How does a small protein hold a surface that is both oily and charged? This site on a DUF5655 domain-containing protein mixes aromatic rings, methionine and prolines with lysines and amides, so a binder must cover nonpolar surface while finding partners for polar groups.

Here is the target: MNPSTHEEYFASASPEARPLLQAIQKKVEELLPNASRCISYKMPAFKQEQVFFYFAAFKKHIGVYPPVTNDAALIKELAPYRGEKGNLSFPFGEPLPIELIGRVALALARQYTSK

Our starting minibinder has 87 residues: MLTPEELAELFYELIKKNAHASPKTKRRVRDEIMPGIDVVLEQTDPARKEMLKELKKLHRRLLRSPIRDAAPDFLWLIEMGIDRLED

Folding the sequences together gives this model.
């Protein structure tokens, strides 16, 4: 399916994933009220001048992209969630670190701000 | 139509050519790469498995290449493609 909105994507997500996706969306909008929802690469994302934050549901985890590169302390804090490939993975069987994910969104918004 | 091996080689050449390009140009290159992966996601299991193998090879190739320090802007997209093909 090629969703056109976050709501379409969430509706097709598993019962385990849907509340997590909704929580991430809510957190990002609370922290970045001027960011816009979009679909990019067939997944829910947020943009300002450009897309800066992607999140998606897989069978057993939530993936978040792209990586933070501008905050060494945050990168270190994210280490428990970095998979073997280096990408961020948040397994369904564990509490979602929503405040940490919010800080990722803030860092990425700064990282991809065009001047 | 390109095979998965040919697609992976095309992706490597695009990344190599643009390893030091502007953020805007790198975004445009990512927008060229991702649809190629997406097309394979809609194909049969043999094509998907072959593409997964080739993306893993591409990922290792990028990490060992002279452009590895410039490749982070593209590595996460390859990793996302691997995640989607494994799913």
């Amino acid at each position: 399916m090629n969703p056109s909105t976050h709501e379409e994507y969430f509706a097709s997500a598993s019962p385990e994933a849907r509340p997590l996706l909704q929580a991430i969306q809510k957190k990002v909008e609370e922290l970045l009220p001027n960011a816009s929802r979009c679909i990019s690469y067939k997944m829910p994302a947020f943009k300002q001048e450009q897309v800066f934050f992607y999140f998606a549901a897989f069978k057993k985890h939530i993936g978040v992209y792209p990586p933070v590169t501008n905050d060494a302390a945050l990168i270190k804090e994210l280490a428990p969630y970095r998979g073997e490939k280096g990408n961020l993975s948040f397994p369904f069987g564990e509490p979602l670190p929503i405040e940490l994910i919010g800080r990722v969104a803030l860092a990425l918004a700064r990282q991809y701000t065009s001047k | 139509m390109l095979t998965p091996e040919e697609l992976a080689e095309l992706f490597y050449e695009l990344i190599k050519k643009n390893a030091h390009a502007s953020p805007k140009t790198k975004r445009r290159v990512r927008d060229e790469i991702m649809p190629g992966i997406d097309v394979v996601l809609e194909q049969t299991d043999p094509a998907r498995k072959e593409m997964l193998k080739e993306l893993k090879k591409l990922h290792r190739r990028l990490l060992r290449s002279p452009i590895r320090d410039a490749a982070p802007d593209f590595l996460w997209l390859i990793e996302m493609g691997i995640d989607r093909l494994e799913d």

Every structure, and every verdict on whether binding rises, falls or holds steady, is computed rather than measured. Each variant is made from, and compared with, the best design so far, the incumbent.

## Variant 1

We begin with binder arginine 30 to valine and aspartate 87 to methionine. Arg30 grazes target Tyr41, while the terminal Asp87 rests against target Phe58 and Lys59 and hydrogen-bonds to the latter. The predicted effect is negative. Val30 still grazes Tyr41, but Met87 keeps only Phe58. Losing Lys59 may be the cost, though the substitutions cannot be separated.

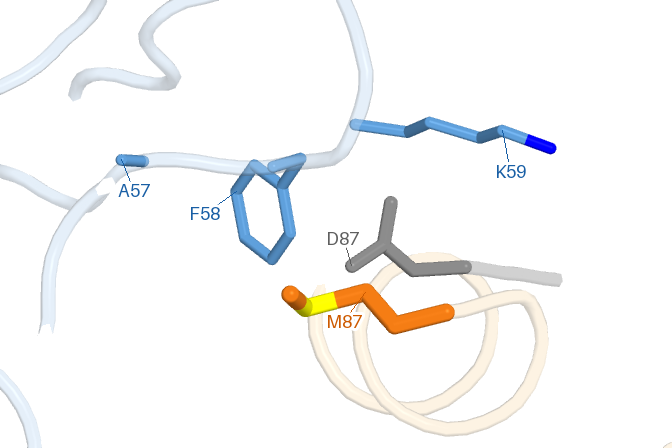
Aspartate 87 to methionine, old side chain gray and new orange, with target Ala57, Phe58 and Lys59 in blue. Throughout, dashed lines are the polar contacts of just the one model drawn; only those that persist from model to model count as bonds in the text.

## Variant 2

Next is aspartate 83 to phenylalanine, in binder helix 4. Asp83 touches target Phe58, hydrogen-bonds to Tyr65 and Asn87, and forms a salt bridge with Lys85. The predicted effect is strongly negative. No reliable complex emerges, plausibly because a bulky ring cannot replace those polar bonds.

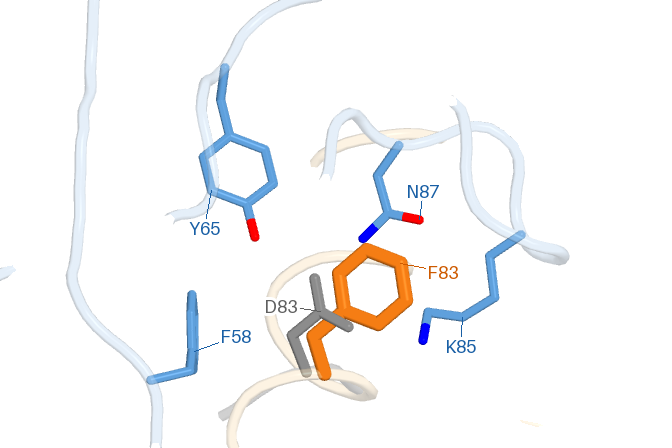
Aspartate 83 to phenylalanine, overlaid on the earlier pose, with target Phe58, Tyr65, Lys85 and Asn87.

## Variant 3

In binder helix 2, consider arginine 27 to tyrosine. Arg27 lies against target Gln50 and hydrogen-bonds to it. Here the prediction is negative. Tyr27 keeps the contact without the bond, perhaps because a rigid ring positions its donor less freely.

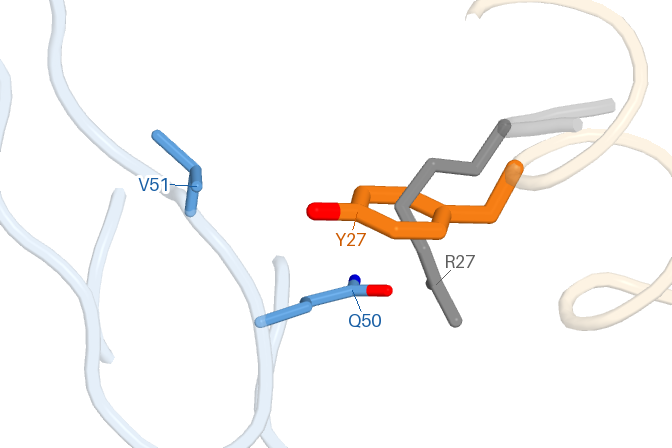
Arginine 27 to tyrosine, beside target Gln50 and Val51.

## Variant 4

Now take methionine 80 to glutamate, where binder helix 4 meets target Tyr41, Met43 and Tyr65. The computed effect is negative. Glu80 retains Met43 and Tyr65, and binder Trp76 picks up Tyr41. A carboxylate probably gives up too much water among these largely nonpolar neighbors.

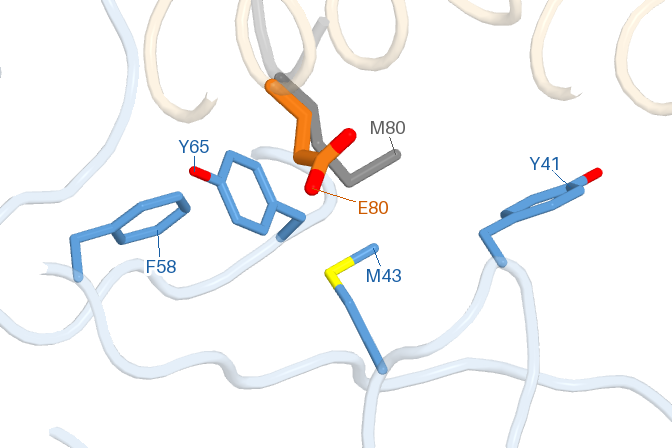
Methionine 80 to glutamate, among target Tyr41, Met43, Phe58 and Tyr65.

## Variant 5

What about histidine 59 to isoleucine? His59, in binder helix 3, only brushes target Lys85. The predicted effect is sharply negative, and the binder cannot be placed with confidence. So light a contact does not explain this.

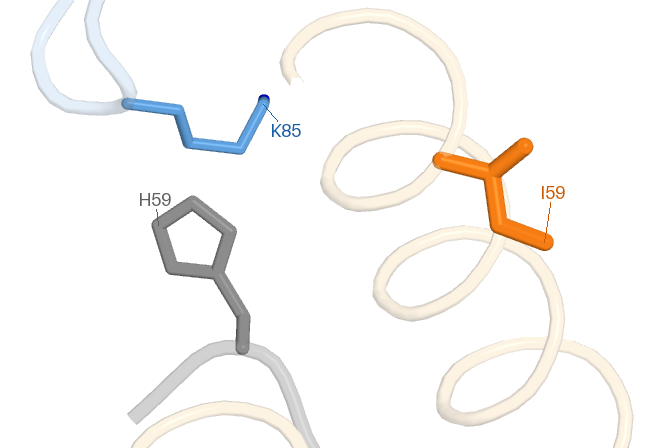
Histidine 59 to isoleucine, overlaid on the earlier pose near target Lys85.

## Variant 6

This variant pairs aspartate 31 to tyrosine with tryptophan 76 to serine. Binder Asp31, in helix 2, hydrogen-bonds to target Tyr41; binder Trp76, in helix 4, nestles against target Tyr54, Tyr65, Pro66 and Pro67. The prediction is strongly negative, with no dependable binding geometry. Removing the broad indole is a likely cause, although either substitution could contribute.

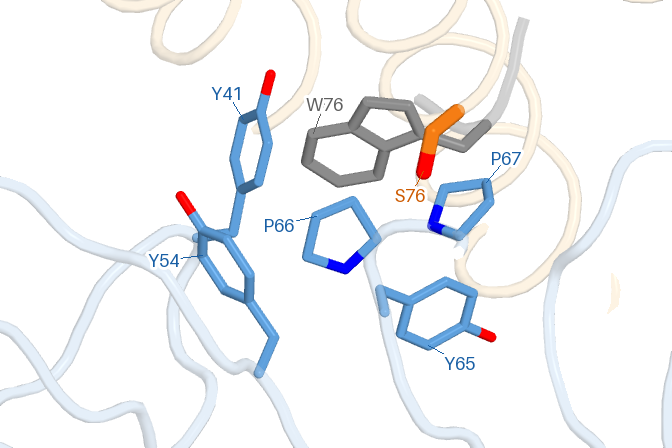
Tryptophan 76 to serine, with target Tyr41, Tyr54, Tyr65, Pro66 and Pro67.

## Variant 7

Tryptophan 76 to serine now accompanies aspartate 87 to methionine, changing the binder residues that meet the target's tyrosine-proline patch and its Phe58 and Lys59. A large negative effect is predicted. The complex is again uncertain; the shared serine is suspect, but is never tested alone.

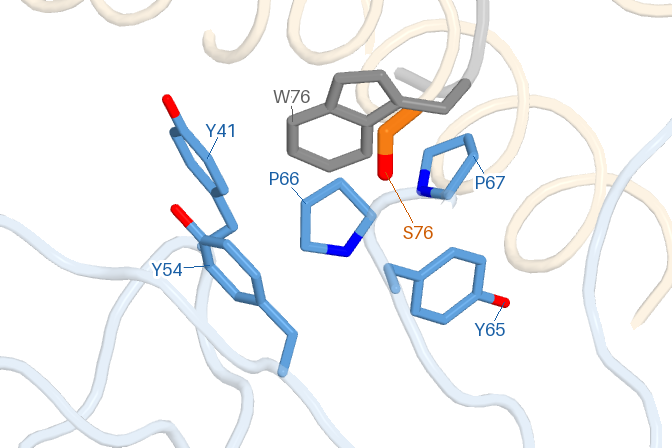
Tryptophan 76 to serine, facing target Tyr41, Tyr54, Tyr65, Pro66 and Pro67.

## Variant 8

Here we have methionine 80 to phenylalanine and isoleucine 82 to glycine. Binder Met80 contacts target Tyr41, Met43 and Tyr65, and binder Ile82 leans on target Lys85. The modelled effect is heavily negative, leaving no trustworthy pose. The ring may crowd the interface, glycine may loosen helix 4, or both.

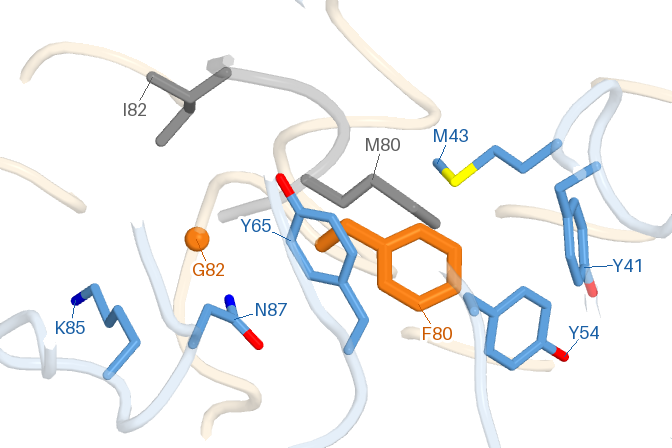
Methionine 80 to phenylalanine and isoleucine 82 to glycine, with target residues including Tyr41, Met43, Tyr65 and Lys85.

## Variant 9

Methionine 80 to leucine alters the same binder contact with target Tyr41, Met43 and Tyr65. The predicted effect is positive, and this becomes the incumbent. Leu80 touches Met43 and Tyr65 while binder Trp76 gains Tyr41, just as with glutamate, so the difference probably lies in leucine's compact, nonpolar side chain. The gain comes despite target Lys85 losing its contact with binder Ile82 and its salt bridges to binder Asp83 and Glu86.

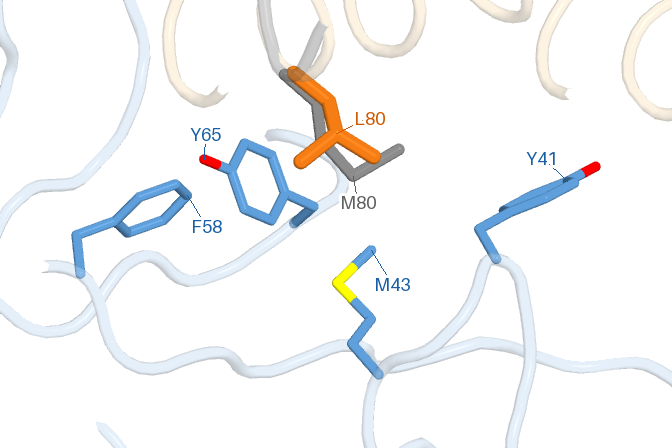
Methionine 80 to leucine, among target Tyr41, Met43, Phe58 and Tyr65.

## Variant 10

With Leu80 carried forward, we see aspartate 31 to lysine and aspartate 87 to glutamine. These binder aspartates hydrogen-bond to target Tyr41 and Lys59, respectively. The prediction comes out negative. Lys31 finds no lasting partner and Gln87 keeps only target Phe58, so either loss could be responsible.

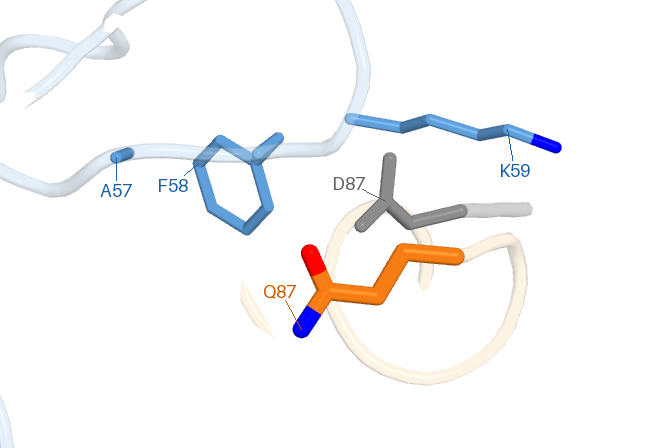
Aspartate 87 to glutamine, beside target Ala57, Phe58 and Lys59.

## Variant 11

Next come arginine 27 to isoleucine and arginine 84 to tryptophan. In the incumbent, Arg27 just skims target Tyr41; binder Arg84, in helix 4, hydrogen-bonds to that residue's backbone and rests on target Phe58. The predicted effect is strongly negative. Ile27 touches target Gln50, and Trp84 keeps Phe58 without the backbone bond. That loss may contribute, and new contacts with target Lys85 do not compensate.

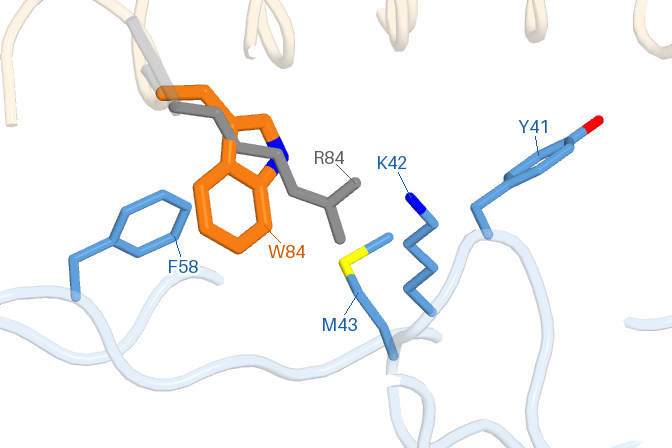
Arginine 84 to tryptophan, with target Tyr41, Lys42, Met43 and Phe58.

## Variant 12

Arginine 84 to aspartate reverses the binder's charge beside target Tyr41 and Phe58. Its computed effect is negative. Asp84 scarcely reaches Phe58, and binder Asp87 loses its backbone's bond to target Lys59. Aspartate is presumably too short, and lacks the donor, to bond as arginine does.

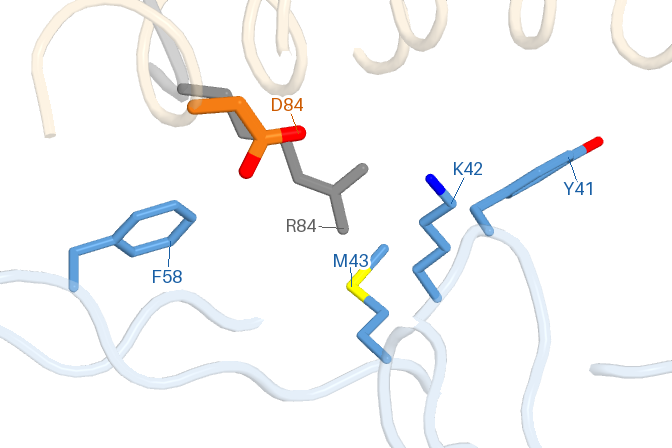
Arginine 84 to aspartate, with target Tyr41, Lys42, Met43 and Phe58.

## Variant 13

Leucine 77 to valine and glutamate 79 to aspartate shorten side chains in binder helix 4. The leucine touches target Tyr41, the glutamate target Lys85 and Asn87. Together they have a positive predicted effect, and both enter the incumbent. Val77 keeps Tyr41, while Asp79 merely brushes Lys85. Binder Asp31 now lies against Tyr41, and binder Asp38 leaves target Lys42. A closer fit around Tyr41 is possible, but neither substitution earns separate credit.

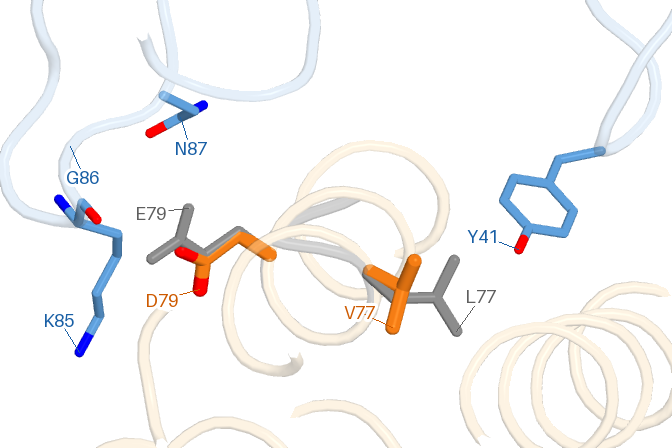
Leucine 77 to valine and glutamate 79 to aspartate, with target Tyr41, Lys85, Gly86 and Asn87.

## Variant 14

Now consider binder arginine 84 to methionine, at the contact with target Phe58 and the Tyr41 backbone. A negative effect is predicted. Met84 only grazes target Tyr41, Met43 and Phe58, suggesting that length without a hydrogen-bond donor is insufficient.

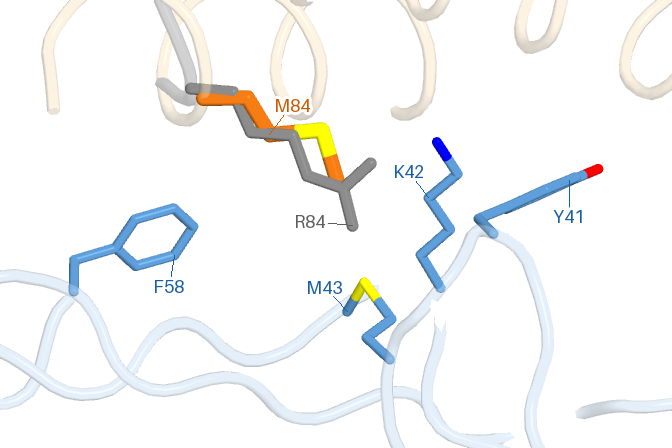
Arginine 84 to methionine, with target Tyr41, Lys42, Met43 and Phe58.

## Variant 15

Aspartate 87 to asparagine neutralizes the binder side chain beside target Phe58 and Lys59. The modelled effect is negative. The amide keeps only Phe58, and binder Glu42 loses its salt bridge to target Lys42. Since methionine and glutamine also release Lys59, charge probably matters here.

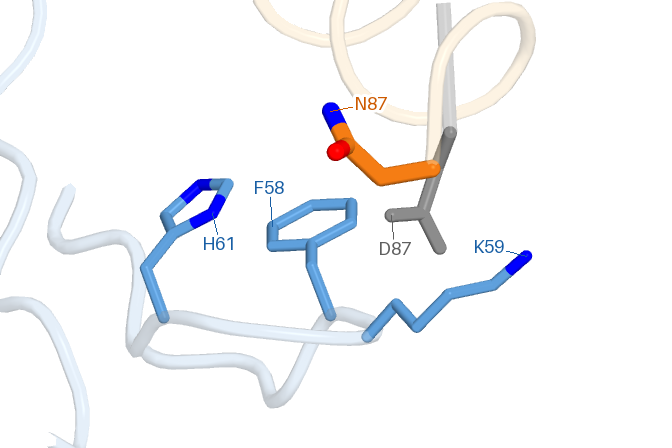
Aspartate 87 to asparagine, beside target Phe58, Lys59 and His61.

## Variant 16

Aspartate 73 to glutamate lengthens a residue in binder helix 4 that has no persistent target contact. The prediction is negative. Glu73 has none either, yet binder Asp31 loses its packing against target Tyr41, and binder Glu42 its bridge to target Lys42. Why is unclear.

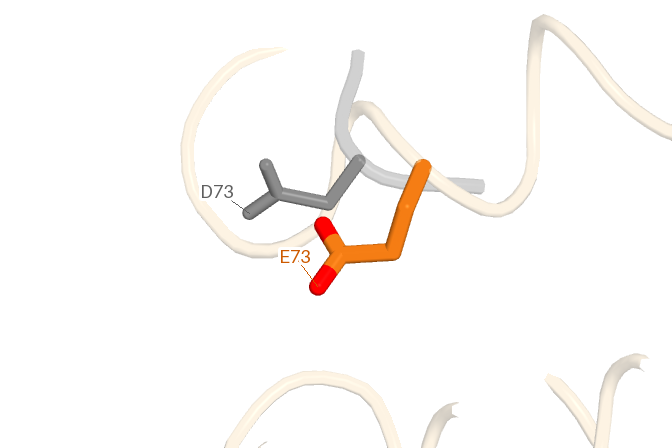
Aspartate 73 to glutamate, with no target residue near enough to draw.

## Variant 17

Take valine 39 to lysine with histidine 59 to phenylalanine. Binder Val39, in helix 2, has no stable target contact, while His59 now rests against target Lys85. The predicted effect is strongly negative, and no convincing complex forms. Together with the isoleucine result, this hints at a role for histidine's polar ring, though Lys39 could also disturb the binder.

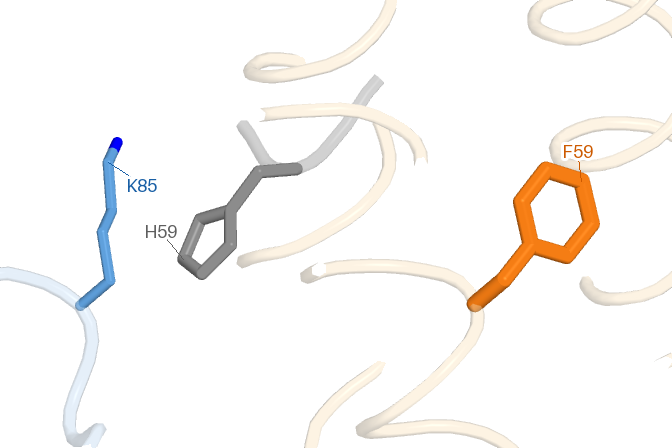
Histidine 59 to phenylalanine, overlaid on the earlier pose near target Lys85.

## What the target asks for

The best design is variant 13, carrying Val77, Asp79 and Leu80. Its predicted effect relative to the start is strongly positive, and its interface is confidently modelled.

Its sequence is: MLTPEELAELFYELIKKNAHASPKTKRRVRDEIMPGIDVVLEQTDPARKEMLKELKKLHRRLLRSPIRDAAPDFLWVIDLGIDRLED

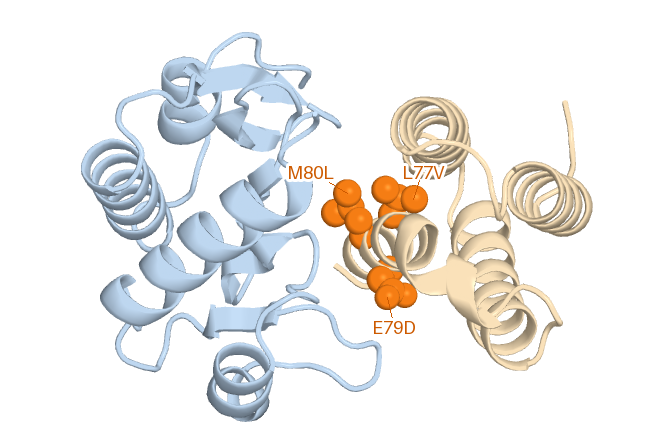
The final complex, target pale blue and binder pale orange, with side chains that differ from the start as orange spheres.

The predictions favor a nonpolar center on binder helix 4: leucine at 80 against target Met43 and Tyr65 and, judging from paired substitutions, a broad aromatic at 76 over the tyrosines and prolines. Val77 and Asp79 are favored as a pair.

Around that center they favor specific polar partners: binder Asp83 for target Tyr65 and Asn87, Arg84 for the target's Tyr41 backbone, Asp87 for target Lys59, and Arg27 for target Gln50. Binder Asp31 and Met34 also meet target Tyr41, and Glu42 pairs with target Lys42, though none is tested alone. The predictions argue against putting a carboxylate at binder position 80, lengthening Asp73, making His59 hydrophobic, or trading the polar bonds for bulk.